# Fitting a minibinder to prefoldin subunit beta

A tyrosine on a strand of prefoldin subunit beta, from a Candidatus Aenigmatarchaeota archaeon, offers a binder both a ring to pack against and a backbone to pair with. Our starting design, an 88-residue minibinder, uses both. All structures and binding changes here are computed predictions, not laboratory measurements.

Target: MNEEQTQAMVMQFQQYQQQLQSVLIQKETLQMQLMEMNKAVEELDSSKNEKAYKITGQIMVSKPVEDIKKELLETKEALEIRIQSMEKTEEKITLKLKEMESELRKLMK

Starting binder: MSEEEFEELLRKIAAVLAEYRKKNPEDYTVVIDAPEDEEERKKAVERLKAALESGSGGPGFAAGDAANVFARLDEPIRKRILSILEEQ

The binder's strand pairs with the target's through V30, I32 and A34. Its first helix covers target Y53, Q58 and M60, while its third meets a target helix at E36. Each candidate is made from the working design, the best so far.

## 1. D33P and A62I

Binder D33, at the strand's end, hydrogen-bonds to target S47, while loop residue A62 grazes target E43. Mutating both gives a predicted gain, and the pair is kept.

P33 rests on target N49, and I62 brushes target E36 and A40. Binder A34 loses its packing on target A52 but gains a backbone hydrogen bond to N49. Proline may set up that geometry, though either mutation could be responsible.

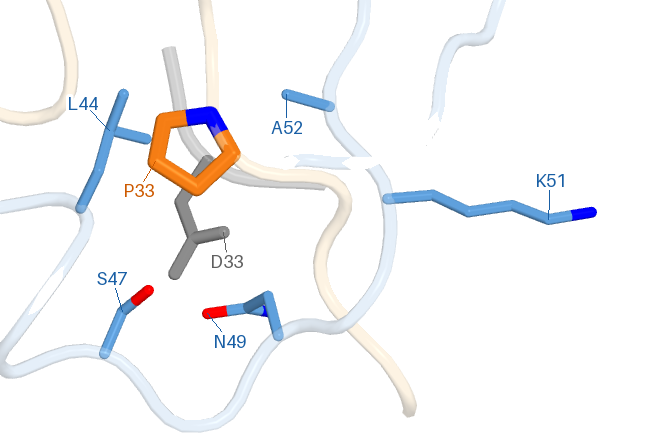
D33P beside target L44, S47, N49, K51 and A52, with the old side chain gray, the new one orange and the target residues blue. The close-ups each come from a single predicted structure, whose polar contacts are dashed; the description keeps to bonds found in a majority of the models.

## 2. E36K

The binder's own E36 sits in a loop, just reaching target N49 and E50. Reversing its charge leaves predicted binding about the same, so glutamate stays. The lysine only skims N49, probably too peripheral for its charge to matter.

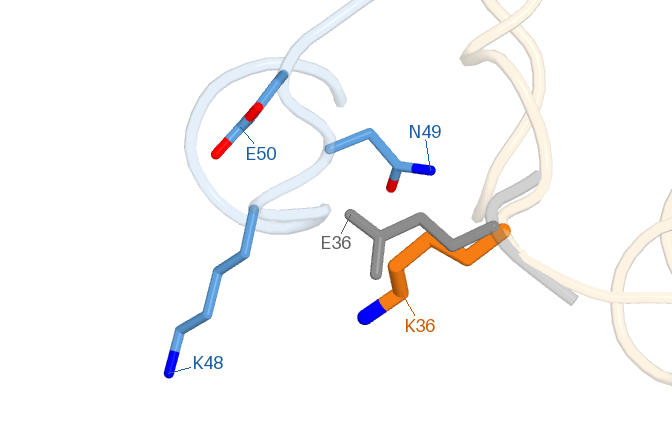
Binder E36K with target K48, N49 and E50.

## 3. F6E, F61W and N68F

Binder F6 packs against target Y53 from the first helix; loop residue F61 and third-helix N68 lightly touch target A40 and E36, respectively. The combination is predicted to destabilize the complex severely and is dropped.

No reliable binding arrangement emerges, so there are no new contacts to read. Replacing a ring with a charge beside Y53 is a plausible cause, but so is added bulk at the other positions.

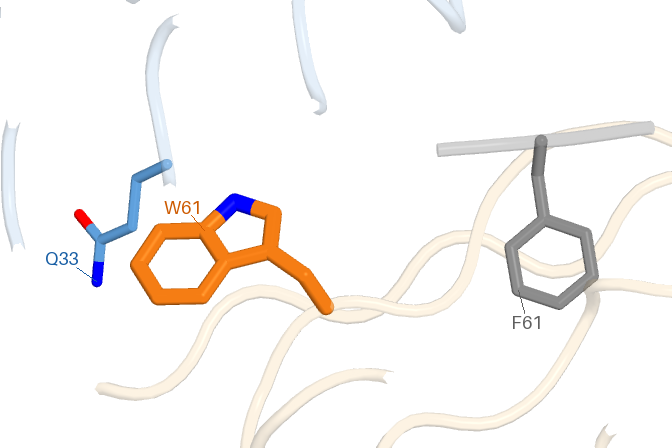
F61W laid onto the earlier design's pose, with target Q33.

## 4. R11F and T29V

In the first helix, binder R11 lies against target M60. On the strand, binder T29 contacts target K54 and hydrogen-bonds to T56. Predicted stability hardly moves, and the working design stands.

F11 only grazes M60. V29 keeps the K54 contact but lacks a hydroxyl for T56, while binder V30 gains packing on target I55. Small losses and gains may cancel.

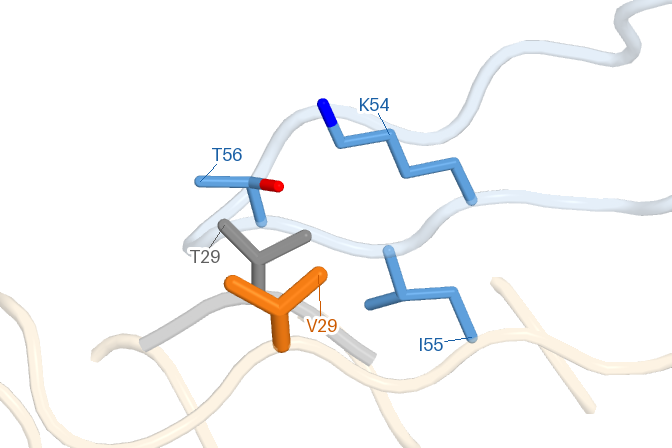
Binder T29V with target K54, I55 and T56.

## 5. D65N

Binder D65, in the third helix, has no consistent partner in the working design. Changing it to asparagine is predicted to stabilize the complex, and N65 is carried forward.

The binder shifts. N65 settles against target K39 and A40, its backbone hydrogen-bonding to E43. Binder V31 gains target A40 and L72, and binder R72 reaches target M32. Removing a negative charge near the target's E36 and E43 probably lets the helices sit together more comfortably.

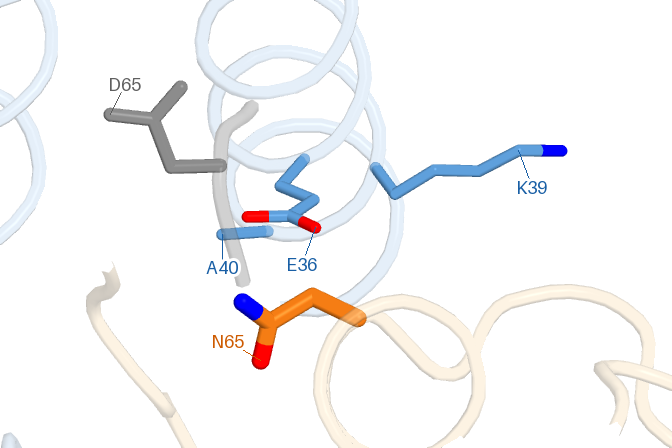
D65N with target E36, K39 and A40, the old binder laid onto the new pose.

## 6. I62G

The binder's loop residue I62 now makes only glancing contact with target K39. Removing its side chain brings a predicted gain, so glycine joins the working design.

G62 has no stable target contact. Binder T29 loses its hydrogen bond to target T56, and N65 its packing on target K39, so the contacts do not explain the gain. Perhaps the loop benefits from glycine's backbone freedom.

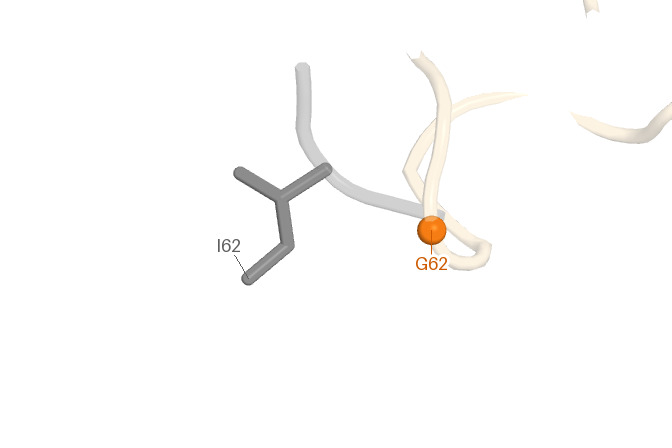
I62G, with no target residue close enough to be drawn.

## 7. R21L, P35E and R72A

Binder R21, in the first helix, brushes target G57, and loop residue P35 skims target N49 and Y53. Third-helix R72 lies on target M32 and forms a salt bridge with target E36. A large predicted loss follows, and none of the three is kept.

L21 packs against G57 and E35 just reaches N49, but A72 holds neither former partner, and binder A34 loses its hydrogen bond to N49. The missing salt bridge is a natural suspect, although removing the proline could also loosen the loop.

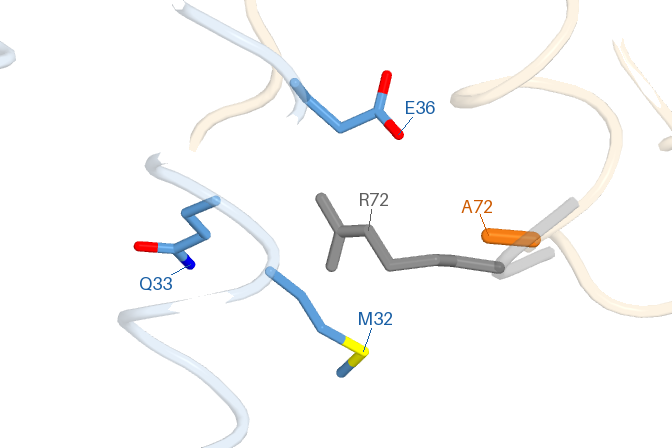
R72A with target M32, Q33 and E36.

## 8. E7M, A14R and V30F

In the binder's first helix, E7 hydrogen-bonds to target Y53 and packs against it and M60, while A14 grazes target I55, G57 and Q58. Strand residue V30 meets I55 through both backbone pairing and packing. This candidate is predicted to destabilize the complex and is set aside.

M7 keeps the packing without the hydrogen bond, and F30 keeps valine's contacts. R14 spreads over target I55, Q58 and I59, bonding to the backbone of G57 and Q58. However, binder A18 loses Q58, and V31 loses target I68 and L72. The larger side chains may win local contacts at the expense of the overall fit.

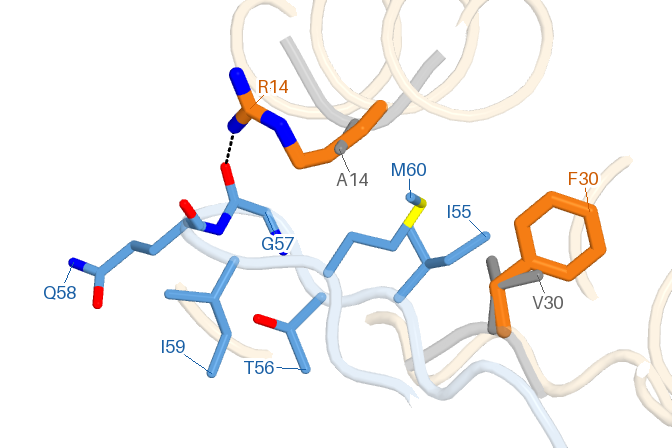
A14R and V30F with target I55, T56, G57, Q58, I59 and M60.

## 9. L10Q and I32N

Binder L10 sits against target Y53 and M60 from the first helix, and strand residue I32 pairs with the backbone of Y53. Making both polar produces a large predicted loss, so both stay as they were.

The binder can no longer be placed with confidence. Asparagine can make the same backbone bond as isoleucine, so the likelier problem is lost hydrophobic packing, either against the target or within the binder.

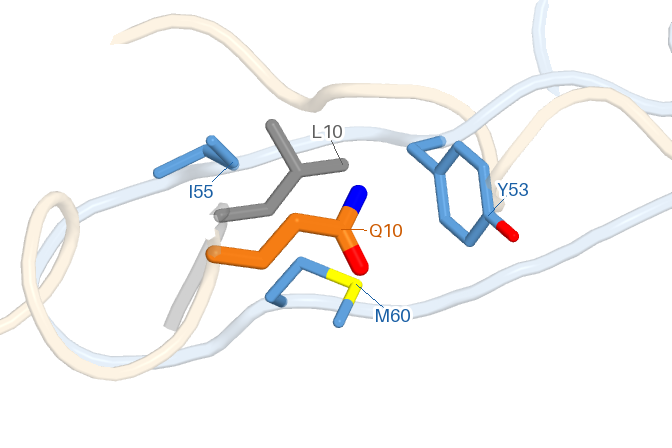
L10Q laid onto the earlier design's pose, with target Y53, I55 and M60.

## 10. E26D, Y28L and N68L

In the loop before the binder's strand, E26 lightly touches target T29 and Q33, and Y28 skims target I55, T56 and G57. Third-helix N68 rests on target K39. Together the mutations are predicted to stabilize the complex, and all three are adopted.

D26 packs against target T29, L28 stays marginal, and L68 spans target M35, E36 and K39. Binder T29 regains its bond to target T56 and N65 its contact with K39, though V31 loses target I68 and P33 loses target E43. Leucine plausibly suits the methionine and the aliphatic stems of its charged neighbors, but its contribution is not isolated.

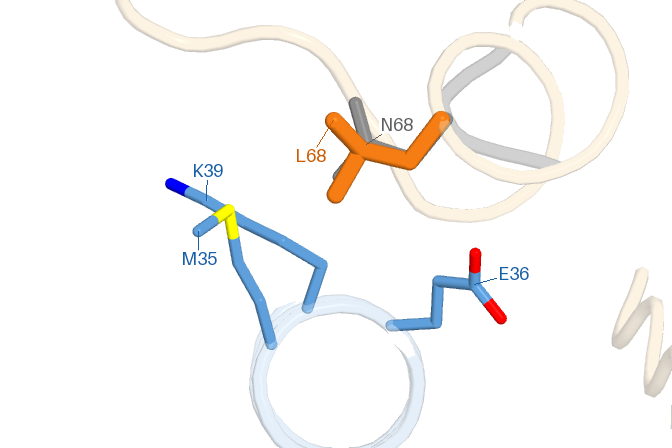
N68L with target M35, E36 and K39.

## 11. T29D and V69I

Binder T29 now contacts target M37 and K54 and hydrogen-bonds to T56; third-helix V69 leans on target E36. The predicted loss is large, and the pair is discarded.

D29 keeps a bond to T56 and adds a salt bridge with K54, but leaves M37. I69 has no lasting contact, binder V31 loses target A40, and N65 loses both its hydrogen bonds to the target. The third helix may be seated less well.

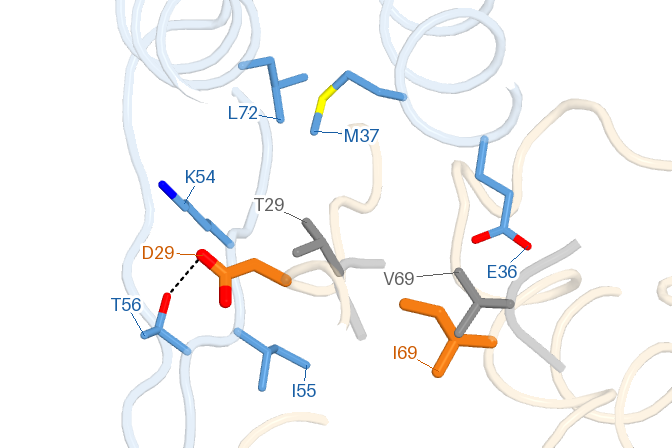
T29D and V69I with target E36, M37, K54, I55, T56 and L72.

## 12. A15L, T29D and E36K

Binder A15, in the first helix, has no regular target partner. Binder T29 touches target M37, K54 and T56, and binder E36 grazes target N49 and E50. This set is predicted to destabilize the complex strongly and is not retained.

L15 brushes target Q58, and K36 brushes N49. D29 lies along target K54, I55 and T56, still hydrogen-bonded but again off M37. Extra packing elsewhere on target I55 and I59 does not compensate. Suspicion falls on the aspartate shared with the previous candidate.

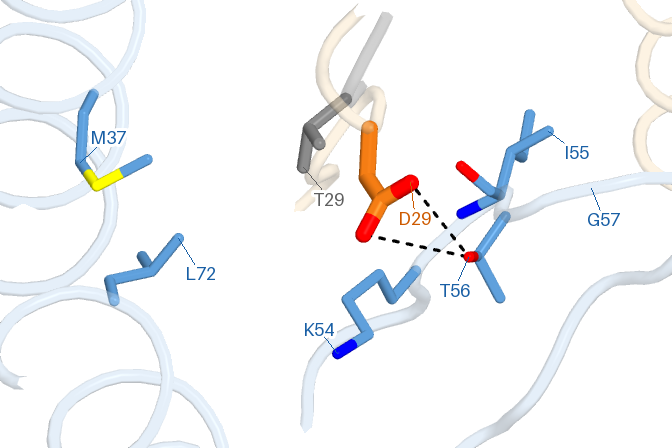
T29D with target M37, K54, I55, T56, G57 and L72.

## 13. T29D

Here only binder T29 changes, the residue lying against target M37 and K54 and bonded to T56. The result is a predicted loss, milder than in either combination, and threonine remains.

D29 retains K54 and T56 but not M37, despite new contacts elsewhere with target I55 and Q33. Since valine was tolerated alongside R11F, an uncharged, branched side chain may matter more than the hydrogen bond. Partly burying a carboxylate here would be costly.

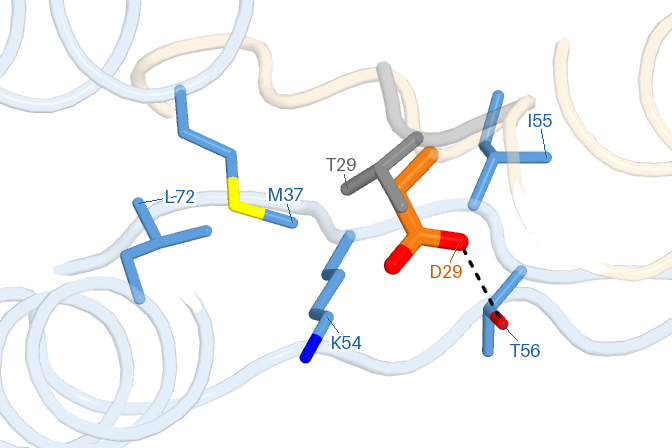
T29D with target M37, K54, I55, T56 and L72.

## 14. A18Q and N65D

Binder A18, in the first helix, contacts target Q58. N65 sits on target K39 and A40, hydrogen-bonding to the backbone of target E36 and, through its own backbone, to E43. Changing both causes a large predicted loss, and neither mutation is kept.

Q18 adds packing on target G57 and a bond to the Q58 backbone, while D65 loses K39 and the bond to E36. Aspartate's side chain cannot donate to a backbone carbonyl and brings charge back between two glutamates. That reading agrees with candidate 5, although A18Q may contribute.

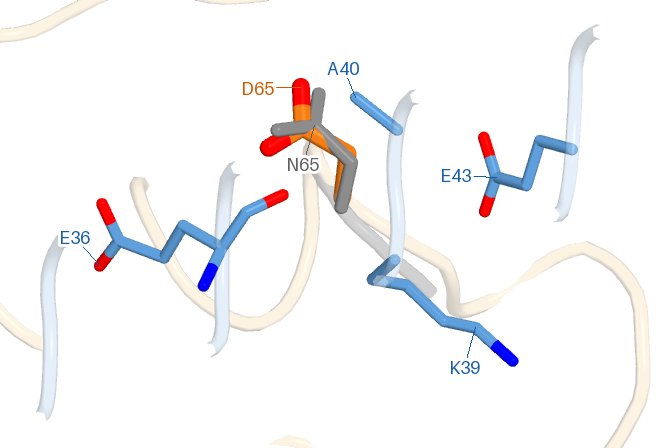
N65D with target E36, K39, A40 and E43.

## 15. A15L

Binder A15, which makes no persistent target contact, is now mutated alone. The prediction is essentially unchanged, so alanine stays. L15 merely skims target Q58, while binder L10 and A14 gain packing on target I55 and Q58, respectively. The position seems to lie at the rim, where leucine has room but little to do.

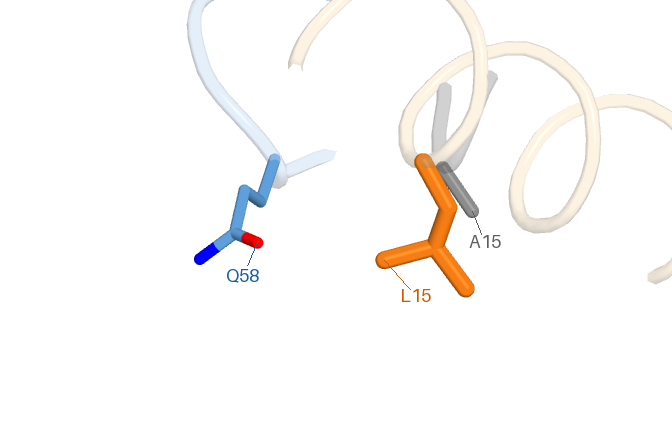
A15L with target Q58.

## 16. A63L

Binder A63, in the loop before the third helix, grazes target K39. Leucine gives neither a clear predicted gain nor a loss and is not adopted. L63 just reaches target E43, the backbone of binder G64 bonds to E43, and V31 regains target I68. The leucine probably remains too exposed to add much.

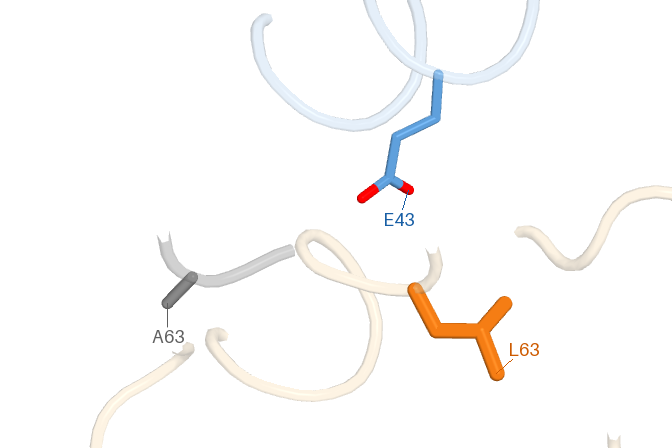
A63L with target E43, the old binder laid onto the new pose.

## What this target wants from a binder

The best design is candidate 10, carrying E26D, Y28L, D33P, A62G, D65N and N68L relative to the start. It shows a large predicted gain overall, with a confidently modelled interface.

Final binder: MSEEEFEELLRKIAAVLAEYRKKNPDDLTVVIPAPEDEEERKKAVERLKAALESGSGGPGFGAGNAALVFARLDEPIRKRILSILEEQ

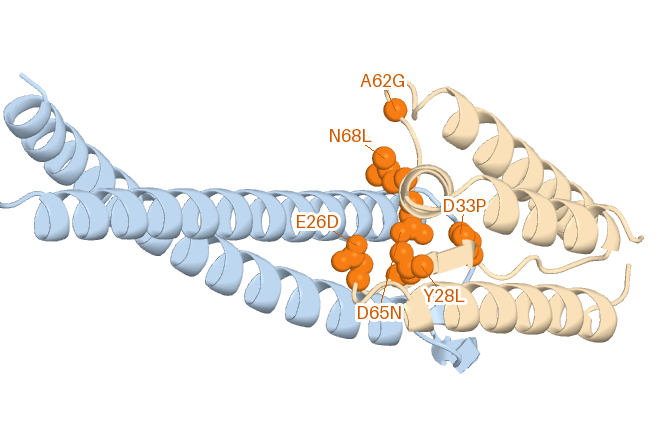
The final complex, with the target pale blue, the binder pale orange and side chains that differ from the start as orange spheres.

The predictions favor a paired strand supported by two helices. Binder V30, I32 and A34 bond to the backbone of target I55, Y53 and K51, while V31 fits against target A40, L44 and L72. Binder position 29 suits an uncharged residue such as threonine, and proline is accommodated at 33. In the first helix, the favored designs keep hydrophobic F6 and L10 and hydrogen-bonding E7 around target Y53.

Facing the target helix, the predictions favor a neutral amide at binder position 65 and glycine over isoleucine at 62. Leucine at 68 and a salt-bridging arginine at 72 also fit, though that evidence comes from combined mutations.

The predictions argue against aspartate at binder positions 29 and 65 and, less directly, against polar replacements for F6, L10 or I32. Extra hydrophobic bulk at rim positions 15 and 63 is expected to add little.